The binder covers a largely helical surface on its target, a multi-sensor hybrid histidine kinase from Pseudomonadota (the sequence may be just one domain). This surface has a hydrophobic middle bordered by glutamates and other polar side chains. The binder is a nanobody of 116 residues.

Target sequence: MSDADLNLLPLIDDEVIVELRDVMEDGFAELINIFLQDLPVQIEQLQGAIAQGNADDLYRVAHKLKSGCGSIGAPRLTELVRRLEQAGRQKTLEGAVELLRQAETVAGETVAGLQAQLN

Starting nanobody: QVQLQESGGGLVQAGGSLRLSCAASGNTSSIFYTGWYRQAPGKEREFVAGIFFRATSYADSVKGRFTISRDNAKNTVYLQMNSLKPEDTAVYYCAAYTRYPVAMYWGQGTQVTVSS

Folding the sequences together gives this model.
């Protein structure tokens, strides 16, 4: 998927949010807060893996973050993290710095979008 | 816990500029996200701009006019507001997300009024 196709993905998938509210009921806010607590730690781990050239760590952290993003309905961030996961799996770290920069931008937008869901 | 204090609001004519400040105190090392929000009379609070690590984001209505920035030495986040419009009239709130526990703290707000 190209960079242009990335912008076609919504920041927050409203249908996933509706389903999560229905399934989780009173636990919806806690699910979102757990994701938000983990997010900055996982971003720092991605930064470290790329800085150290550690493709295995890049794969492992990106795989975990991708699952979290998909679960809370953040498809744009999911796709960027999937590309980071692929870079780690293929041990091709060229371009991973730029992918991380993009992921950090979209992560910030995702934080704002998720906060709006808690109000 | 974290305390946030906004300053810099006021009355300005359309086309003018204001700079808002959000000074943080307390356990500021736990902050991972700081944002500006606004609430106009009769409307819900809406996102304006945010900063996550070094990454910034903006509501579409303010892109190109507003700039968020951070001075880590002063534990202060700024919102530079240029080309102000009457539609920007609102109470502006600073908010920060912390880790352990995850909580959002809000300032008390500062009024921005843009006259036509």
């Amino acid at each position: 998927m190209s960079d242009a196709d990335l912008n076609l993905l919504p920041l927050i998938d409203d249908e996933v949010i509706v389903e999560l509210r229905d399934v989780m009921e009173d636990g919806f806010a806690e699910l979102i807060n757990i994701f938000l607590q983990d997010l900055p730690v996982q971003i720092e781990q991605l930064q470290g893996a790329i800085a150290q050239g550690n493709a295995d760590d890049l794969y492992r952290v990106a795989h975990k973050l991708k699952s979290g993003c998909g679960s809370i309905g953040a498809p744009r961030l999911t796709e960027l993290v999937r590309r980071l996961e692929q870079a780690g799996r293929q041990k091709t770290l060229e371009g991973a710095v730029e992918l991380l920069r993009q992921a950090e931008t979209v992560a910030g937008e995702t934080v704002a979008g998720l906060q709006a869901q808690l109000n | 816990q974290v305390q946030l204090q906004e300053s810099g609001g006021g009355l300005v004519q359309a086309g003018g500029s204001l700079r808002l400040s959000c000074a943080a105190s307390g356990n500021t090392s736990s902050i991972f996200y700081t944002g500006w929000y606004r609430q106009a009379p009769g409307k819900e609070r809406e996102f304006v701009a945010g900063i996550f690590f070094r990454a910034t984001s903006y509501a579409d209505s303010v892109k190109g006019r507003f700039t968020i920035s951070r001075d880590n030495a002063k534990n202060t986040v700024y919102l530079q507001m240029n080309s102000l419009k009457p539609e920007d009239t609102a109470v502006y709130y600073c908010a920060a997300y912390t880790r352990y526990p995850v909580a959002m703290y809000w300032g008390q707000g500062t009024q921005v009024t843009v006259s036509s």

Numbering is sequential along each chain, with no antibody scheme. At the start, the binder's CDR1 residues F32 and Y33 rest on target P40 and V111. In CDR2, F52 and F53 cover the region around target I43, while CDR3 reaches target N33, Q37, E44 and Q115.

All structures here are predicted, and every outcome comes from a model's scoring of the interface, not from measurement. Each mutant is made from the baseline, the best design so far, and compared with it. Mutated positions always belong to the binder.

## Mutant 1: position 54

What does R to N at position 54, in CDR2, do?

Result: Computed binding goes far down, and the mutation is dropped. R54 has no steady target contact in the starting design, yet with the shorter, neutral asparagine the model cannot place the binder reliably. The contacts do not explain this.

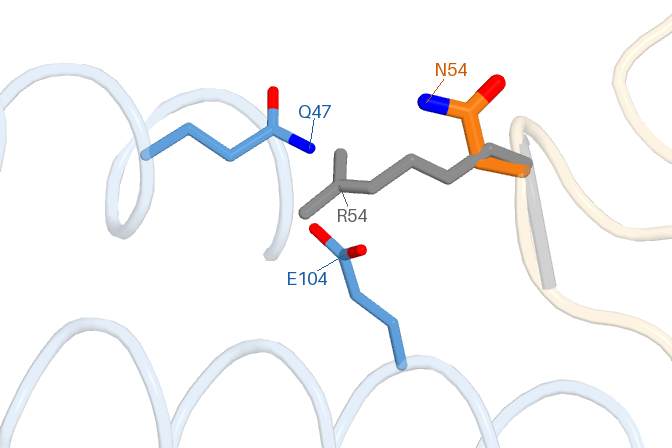
R to N at position 54, overlaid on the earlier pose near target Q47 and E104, with the old side chain gray, the new one orange and target residues blue. Only one of the repeated predictions is pictured each time, with dashes for its possible hydrogen bonds; only those that persist from model to model count as bonds in the text.

## Mutant 2: position 99

How does R to K at position 99, in CDR3, fare?

Result: It ranks better and becomes the baseline. Lysine keeps the positive charge and, like arginine, lies against target P40 and forms a salt bridge with target E44. With the same partners before and after, the source of the gain is unclear.

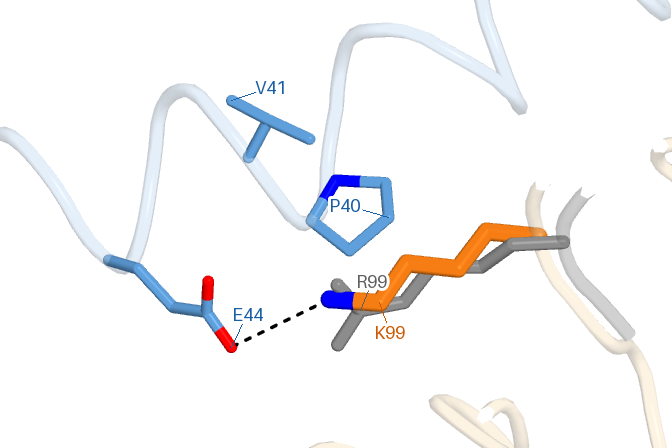
R to K at position 99, with target P40, V41 and E44.

## Mutant 3: position 32

What follows from F to Y at position 32, in CDR1?

Result: The calculation strongly disfavors it, so F32 stays. Phenylalanine now nestles against target L36 and P40. Tyrosine keeps the P40 contact but trades packing on L36 for a hydrogen bond to its backbone, and binder V102 loses target N33. A new contact between binder Y37 and target Q115 does not compensate. The hydroxyl probably fits poorly in this nonpolar spot.

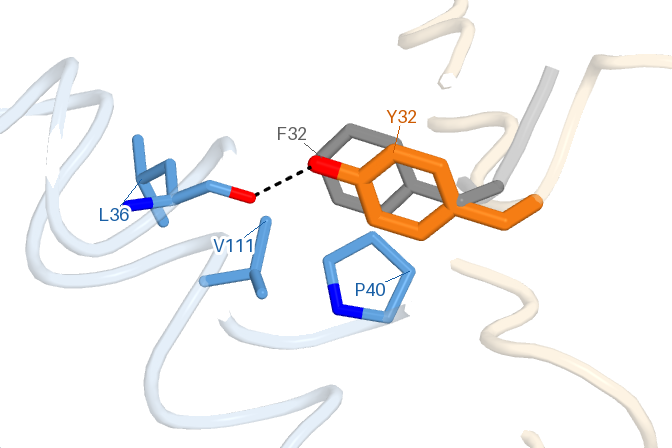
F to Y at position 32, with target L36, P40 and V111.

## Mutant 4: positions 32, 53 and 55

What if F to Y at position 32 comes with F to G at position 53 and A to G at position 55?

Result: This mutant is far inferior by the score and is discarded. No dependable binding arrangement emerges. In the baseline, binder F53 covers target P40, I43 and E44, and A55 touches target E104 and T105. Glycines remove those side chains and may loosen CDR2, but Y32 is already costly alone, so their share is unknown.

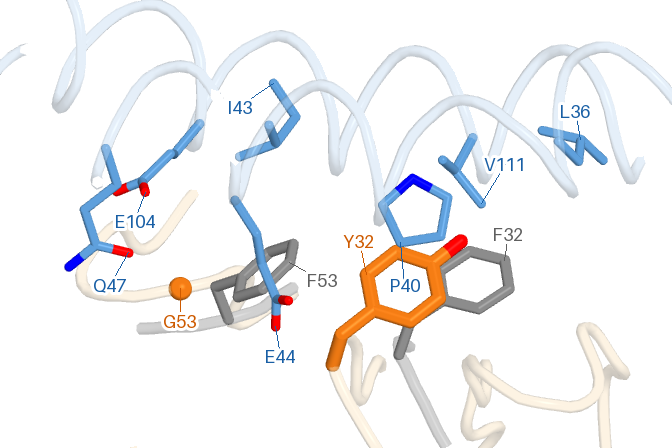
F to G at position 53 and F to Y at position 32, with target residues including L36, P40, I43 and E44.

## Mutant 5: position 97

Where does Y to T at position 97, in CDR3, leave the design?

Result: It ranks worse, and the baseline stands. The tyrosine ring spans target L36, V111 and Q115, whereas the small threonine only hydrogen bonds to Q115. Binder Y33 picks up target G108, A112 and Q115, but binder F52 loses V111. The lost hydrophobic cover seems to outweigh the gains in this setting.

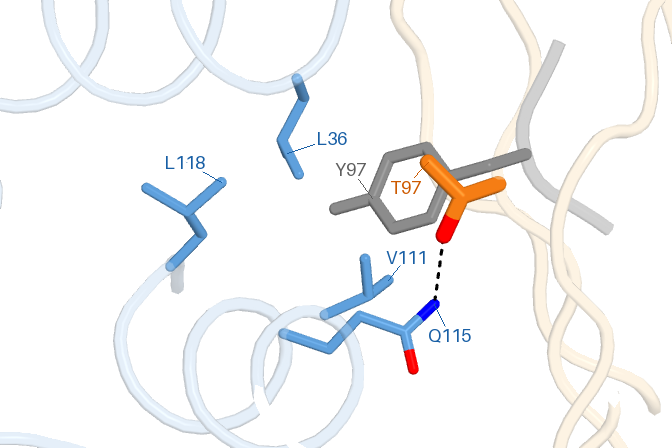
Y to T at position 97, with target L36, V111, Q115 and L118.

## Mutant 6: positions 32, 52 and 54

How do F to Y at position 32, F to Q at position 52 and R to H at position 54 act together?

Result: Computed binding drops steeply, with no convincing placement, and none is kept. Baseline F52 sits among target L39, I43, E104, A107, G108 and V111, a mostly nonpolar patch unlikely to welcome glutamine. R54 by now forms a salt bridge with target E104, which the shorter, largely neutral histidine would struggle to keep. Any of the three could contribute.

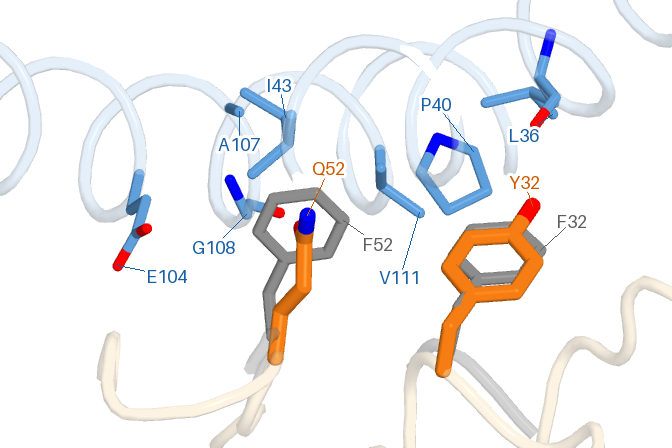
F to Q at position 52 and F to Y at position 32, overlaid on the earlier pose near target L36, P40, I43 and V111.

## Mutant 7: positions 56, 57 and 100

What comes of T to G at position 56, S to E at position 57 and Y to G at position 100?

Result: The mutant ranks far worse and is set aside, its position on the target uncertain. In the baseline, binder T56 grazes target T105, S57 lies against target E109, and Y100 leans on target Q37. A glutamate facing E109 could be repelled, though this combination cannot establish that.

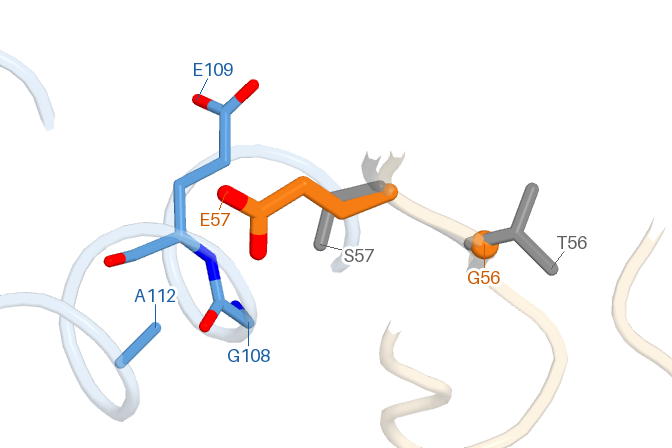
S to E at position 57 and T to G at position 56, with target G108, E109 and A112.

## Mutant 8: position 53

What is the effect of F to L at position 53, in CDR2?

Result: The calculation favors it, and L53 joins the baseline. Leucine retains the ring's contacts with target P40, I43 and E44 and adds target E104. Binder F52 gains P40, while binder R54 takes over the E44 salt bridge from K99 and adds a backbone hydrogen bond with E104. A smaller hydrophobic side chain may let the loop settle more snugly.

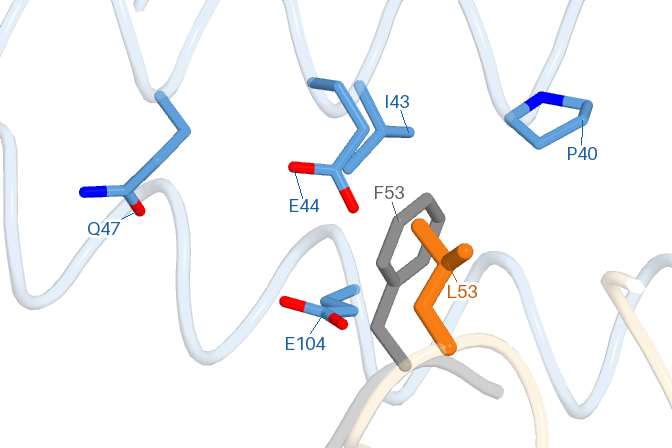
F to L at position 53, with target P40, I43, E44, Q47 and E104.

## Mutant 9: position 104

Does M to E at position 104, in CDR3, change the ranking?

Result: Computed binding is about level, so M104 remains. Glutamate packs against target Q115 as methionine does and also hydrogen bonds to it. Elsewhere, binder Y37, R54 and V102 gain contacts with target Q115, Q47 and L36 respectively, while L53 and R54 give up some contact with target E104. These changes may cancel.

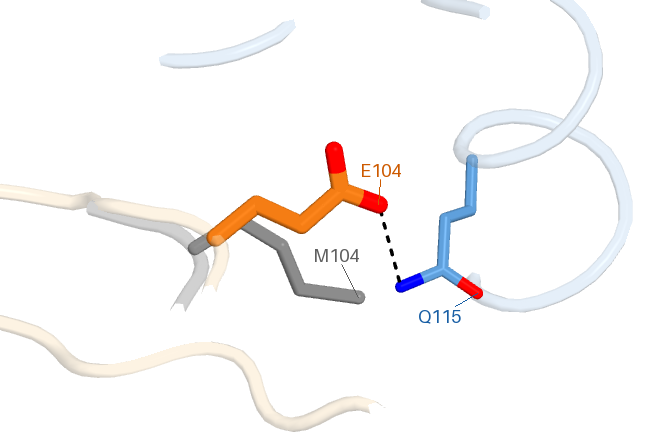
M to E at position 104, with target Q115.

## Mutant 10: position 54

How does the design respond to R to S at position 54?

Result: It is far inferior by the score, and R54 is retained. Arginine now forms salt bridges with both target E44 and E104, and with serine the model finds no trustworthy complex. Like asparagine, serine lacks the reach and charge to span these acids, a plausible cause here.

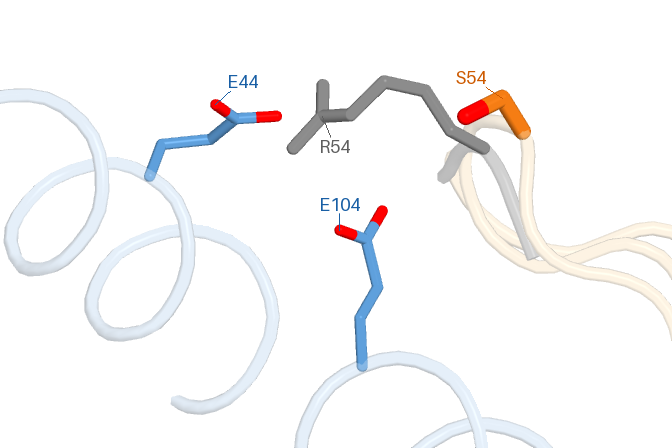
R to S at position 54, overlaid on the earlier pose near target E44 and E104.

## Mutant 11: positions 52, 54 and 97

What happens with F to I at position 52, R to K at position 54 and Y to T at position 97?

Result: Computed binding falls sharply, no reliable pose remains, and the baseline holds. Isoleucine may not fill the broad target patch under F52, from L39 to V111. Lysine keeps the charge but may span target E44 and E104 less well, and threonine removes the ring lying on target L36 and V111. Their effects cannot be separated.

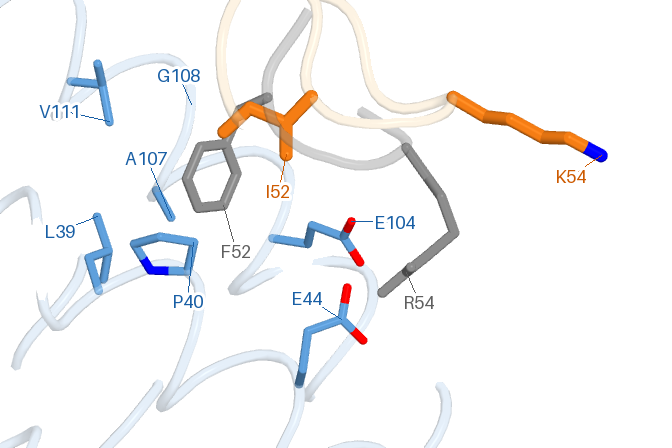
F to I at position 52 and R to K at position 54, overlaid on the earlier pose near target L39, E44, E104 and V111.

## Mutant 12: position 32

With L53 in place, how does F to Y at position 32 fare?

Result: It ranks far worse and is not adopted. Tyrosine again swaps packing on target L36 for a backbone hydrogen bond while staying on P40. Binder R54 gains a hydrogen bond to target Q47, and L53 loses target E104. The repeat supports a preference for an entirely nonpolar ring.

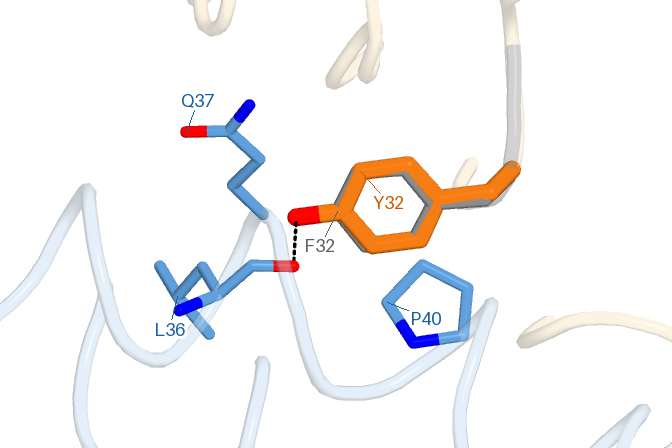
F to Y at position 32, with target L36, Q37 and P40.

## Mutant 13: positions 33, 97 and 104

What do Y to F at position 33, Y to T at position 97 and M to E at position 104 do jointly?

Result: Computed binding goes up, and all three enter the baseline. Binder Y33 touches only target V111, whereas F33 also covers G108 and A112. T97 exchanges ring packing for a hydrogen bond to target Q115. Binder E104 stays against Q115 and hydrogen bonds to target N119. Binder V102 gains target L36, while L53 and R54 lose some contact with target E104.

Alone, on earlier baselines, T97 ranks worse and E104 is neutral. Perhaps the smaller threonine makes room for F33 to cover a nonpolar patch, but F33 is never tested singly, so the credit belongs to the set.

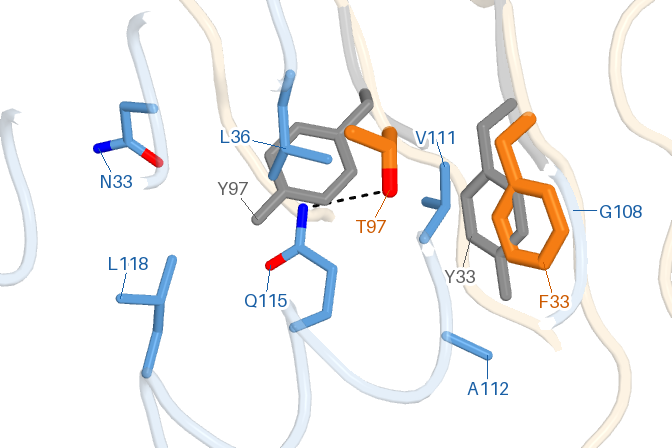
Y to T at position 97 and Y to F at position 33, with target residues including L36, G108, V111, A112 and Q115.

## Mutant 14: positions 52, 54 and 100

How does the new baseline take F to I at position 52, R to K at position 54 and Y to V at position 100?

Result: The calculation heavily disfavors this mutant, which has no credible pose and is dropped. The mutations replace the ring on the target's hydrophobic middle, the arginine between target E44 and E104, and the tyrosine on target Q37. Since I52 and K54 also appear in mutant 11, suspicion falls on that pair, though neither is isolated.

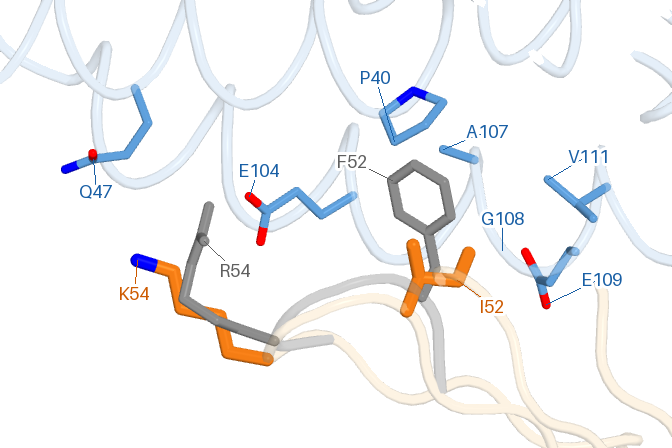
F to I at position 52 and R to K at position 54, overlaid on the earlier pose near target P40, E104, G108 and V111.

## Mutant 15: position 99

What does going back, K to R at position 99, do now?

Result: The ranking hardly moves, and K99 stays. Lysine now only brushes target P40 and V41, while arginine rests on target Q37. Neither pairs with target E44, which may be why the choice has stopped mattering.

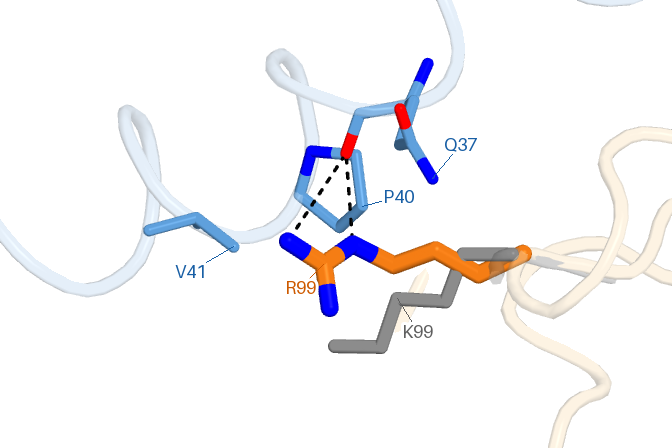
K to R at position 99, with target Q37, P40 and V41.

## Mutant 16: position 100

What does Y to G at position 100 do on its own?

Result: The score is about the same, and the baseline keeps Y100. Tyrosine lies against target Q37, which glycine scarcely reaches, so this contact appears to add little. That suggests the CDR2 mutations are behind the drop in mutant 7, although its baseline differs.

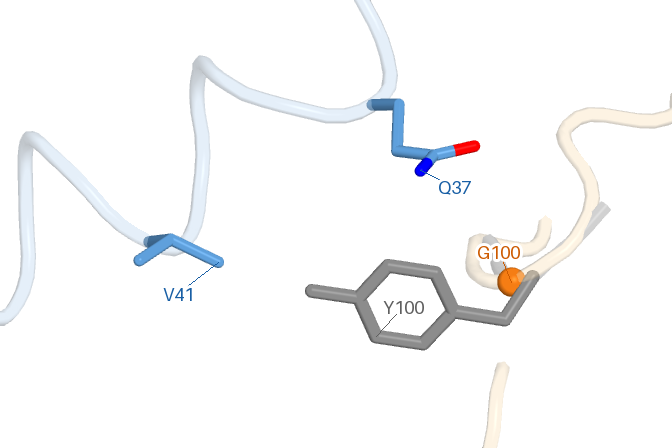
Y to G at position 100, with target Q37 and V41.

## What the target wants

The best design is mutant 13, which ranks far better than the start and has a confidently predicted interface. It carries F33, L53, T97, K99 and E104.

Final nanobody: QVQLQESGGGLVQAGGSLRLSCAASGNTSSIFFTGWYRQAPGKEREFVAGIFLRATSYADSVKGRFTISRDNAKNTVYLQMNSLKPEDTAVYYCAATTKYPVAEYWGQGTQVTVSS

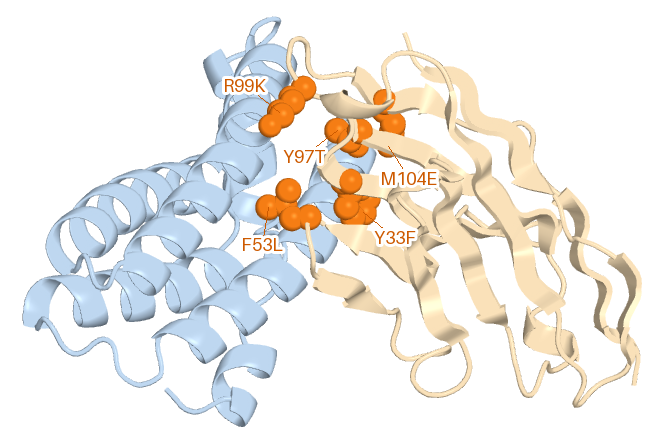
The whole final complex, with the target pale blue, the binder pale orange and side chains that differ from the start as orange spheres.

The predictions favor nonpolar side chains over the target's middle: binder F32 on L36, P40 and V111, F52 on the patch around I43 and A107, and L53 on P40 and I43. At the acidic border, they favor binder R54 between target E44 and E104. Near the target's C-terminus, they favor F33, T97 and E104 as a set, pairing hydrophobic cover with hydrogen bonds to Q115 and N119. In the final design, position 99 accepts either K or R, and position 100 tolerates glycine.

The calculations argue against a hydroxyl on the ring at position 32, a short neutral residue at 54, and threonine at 97 by itself. Replacing F52 or putting an acid at 57 also looks risky, though both are tested only alongside other mutations.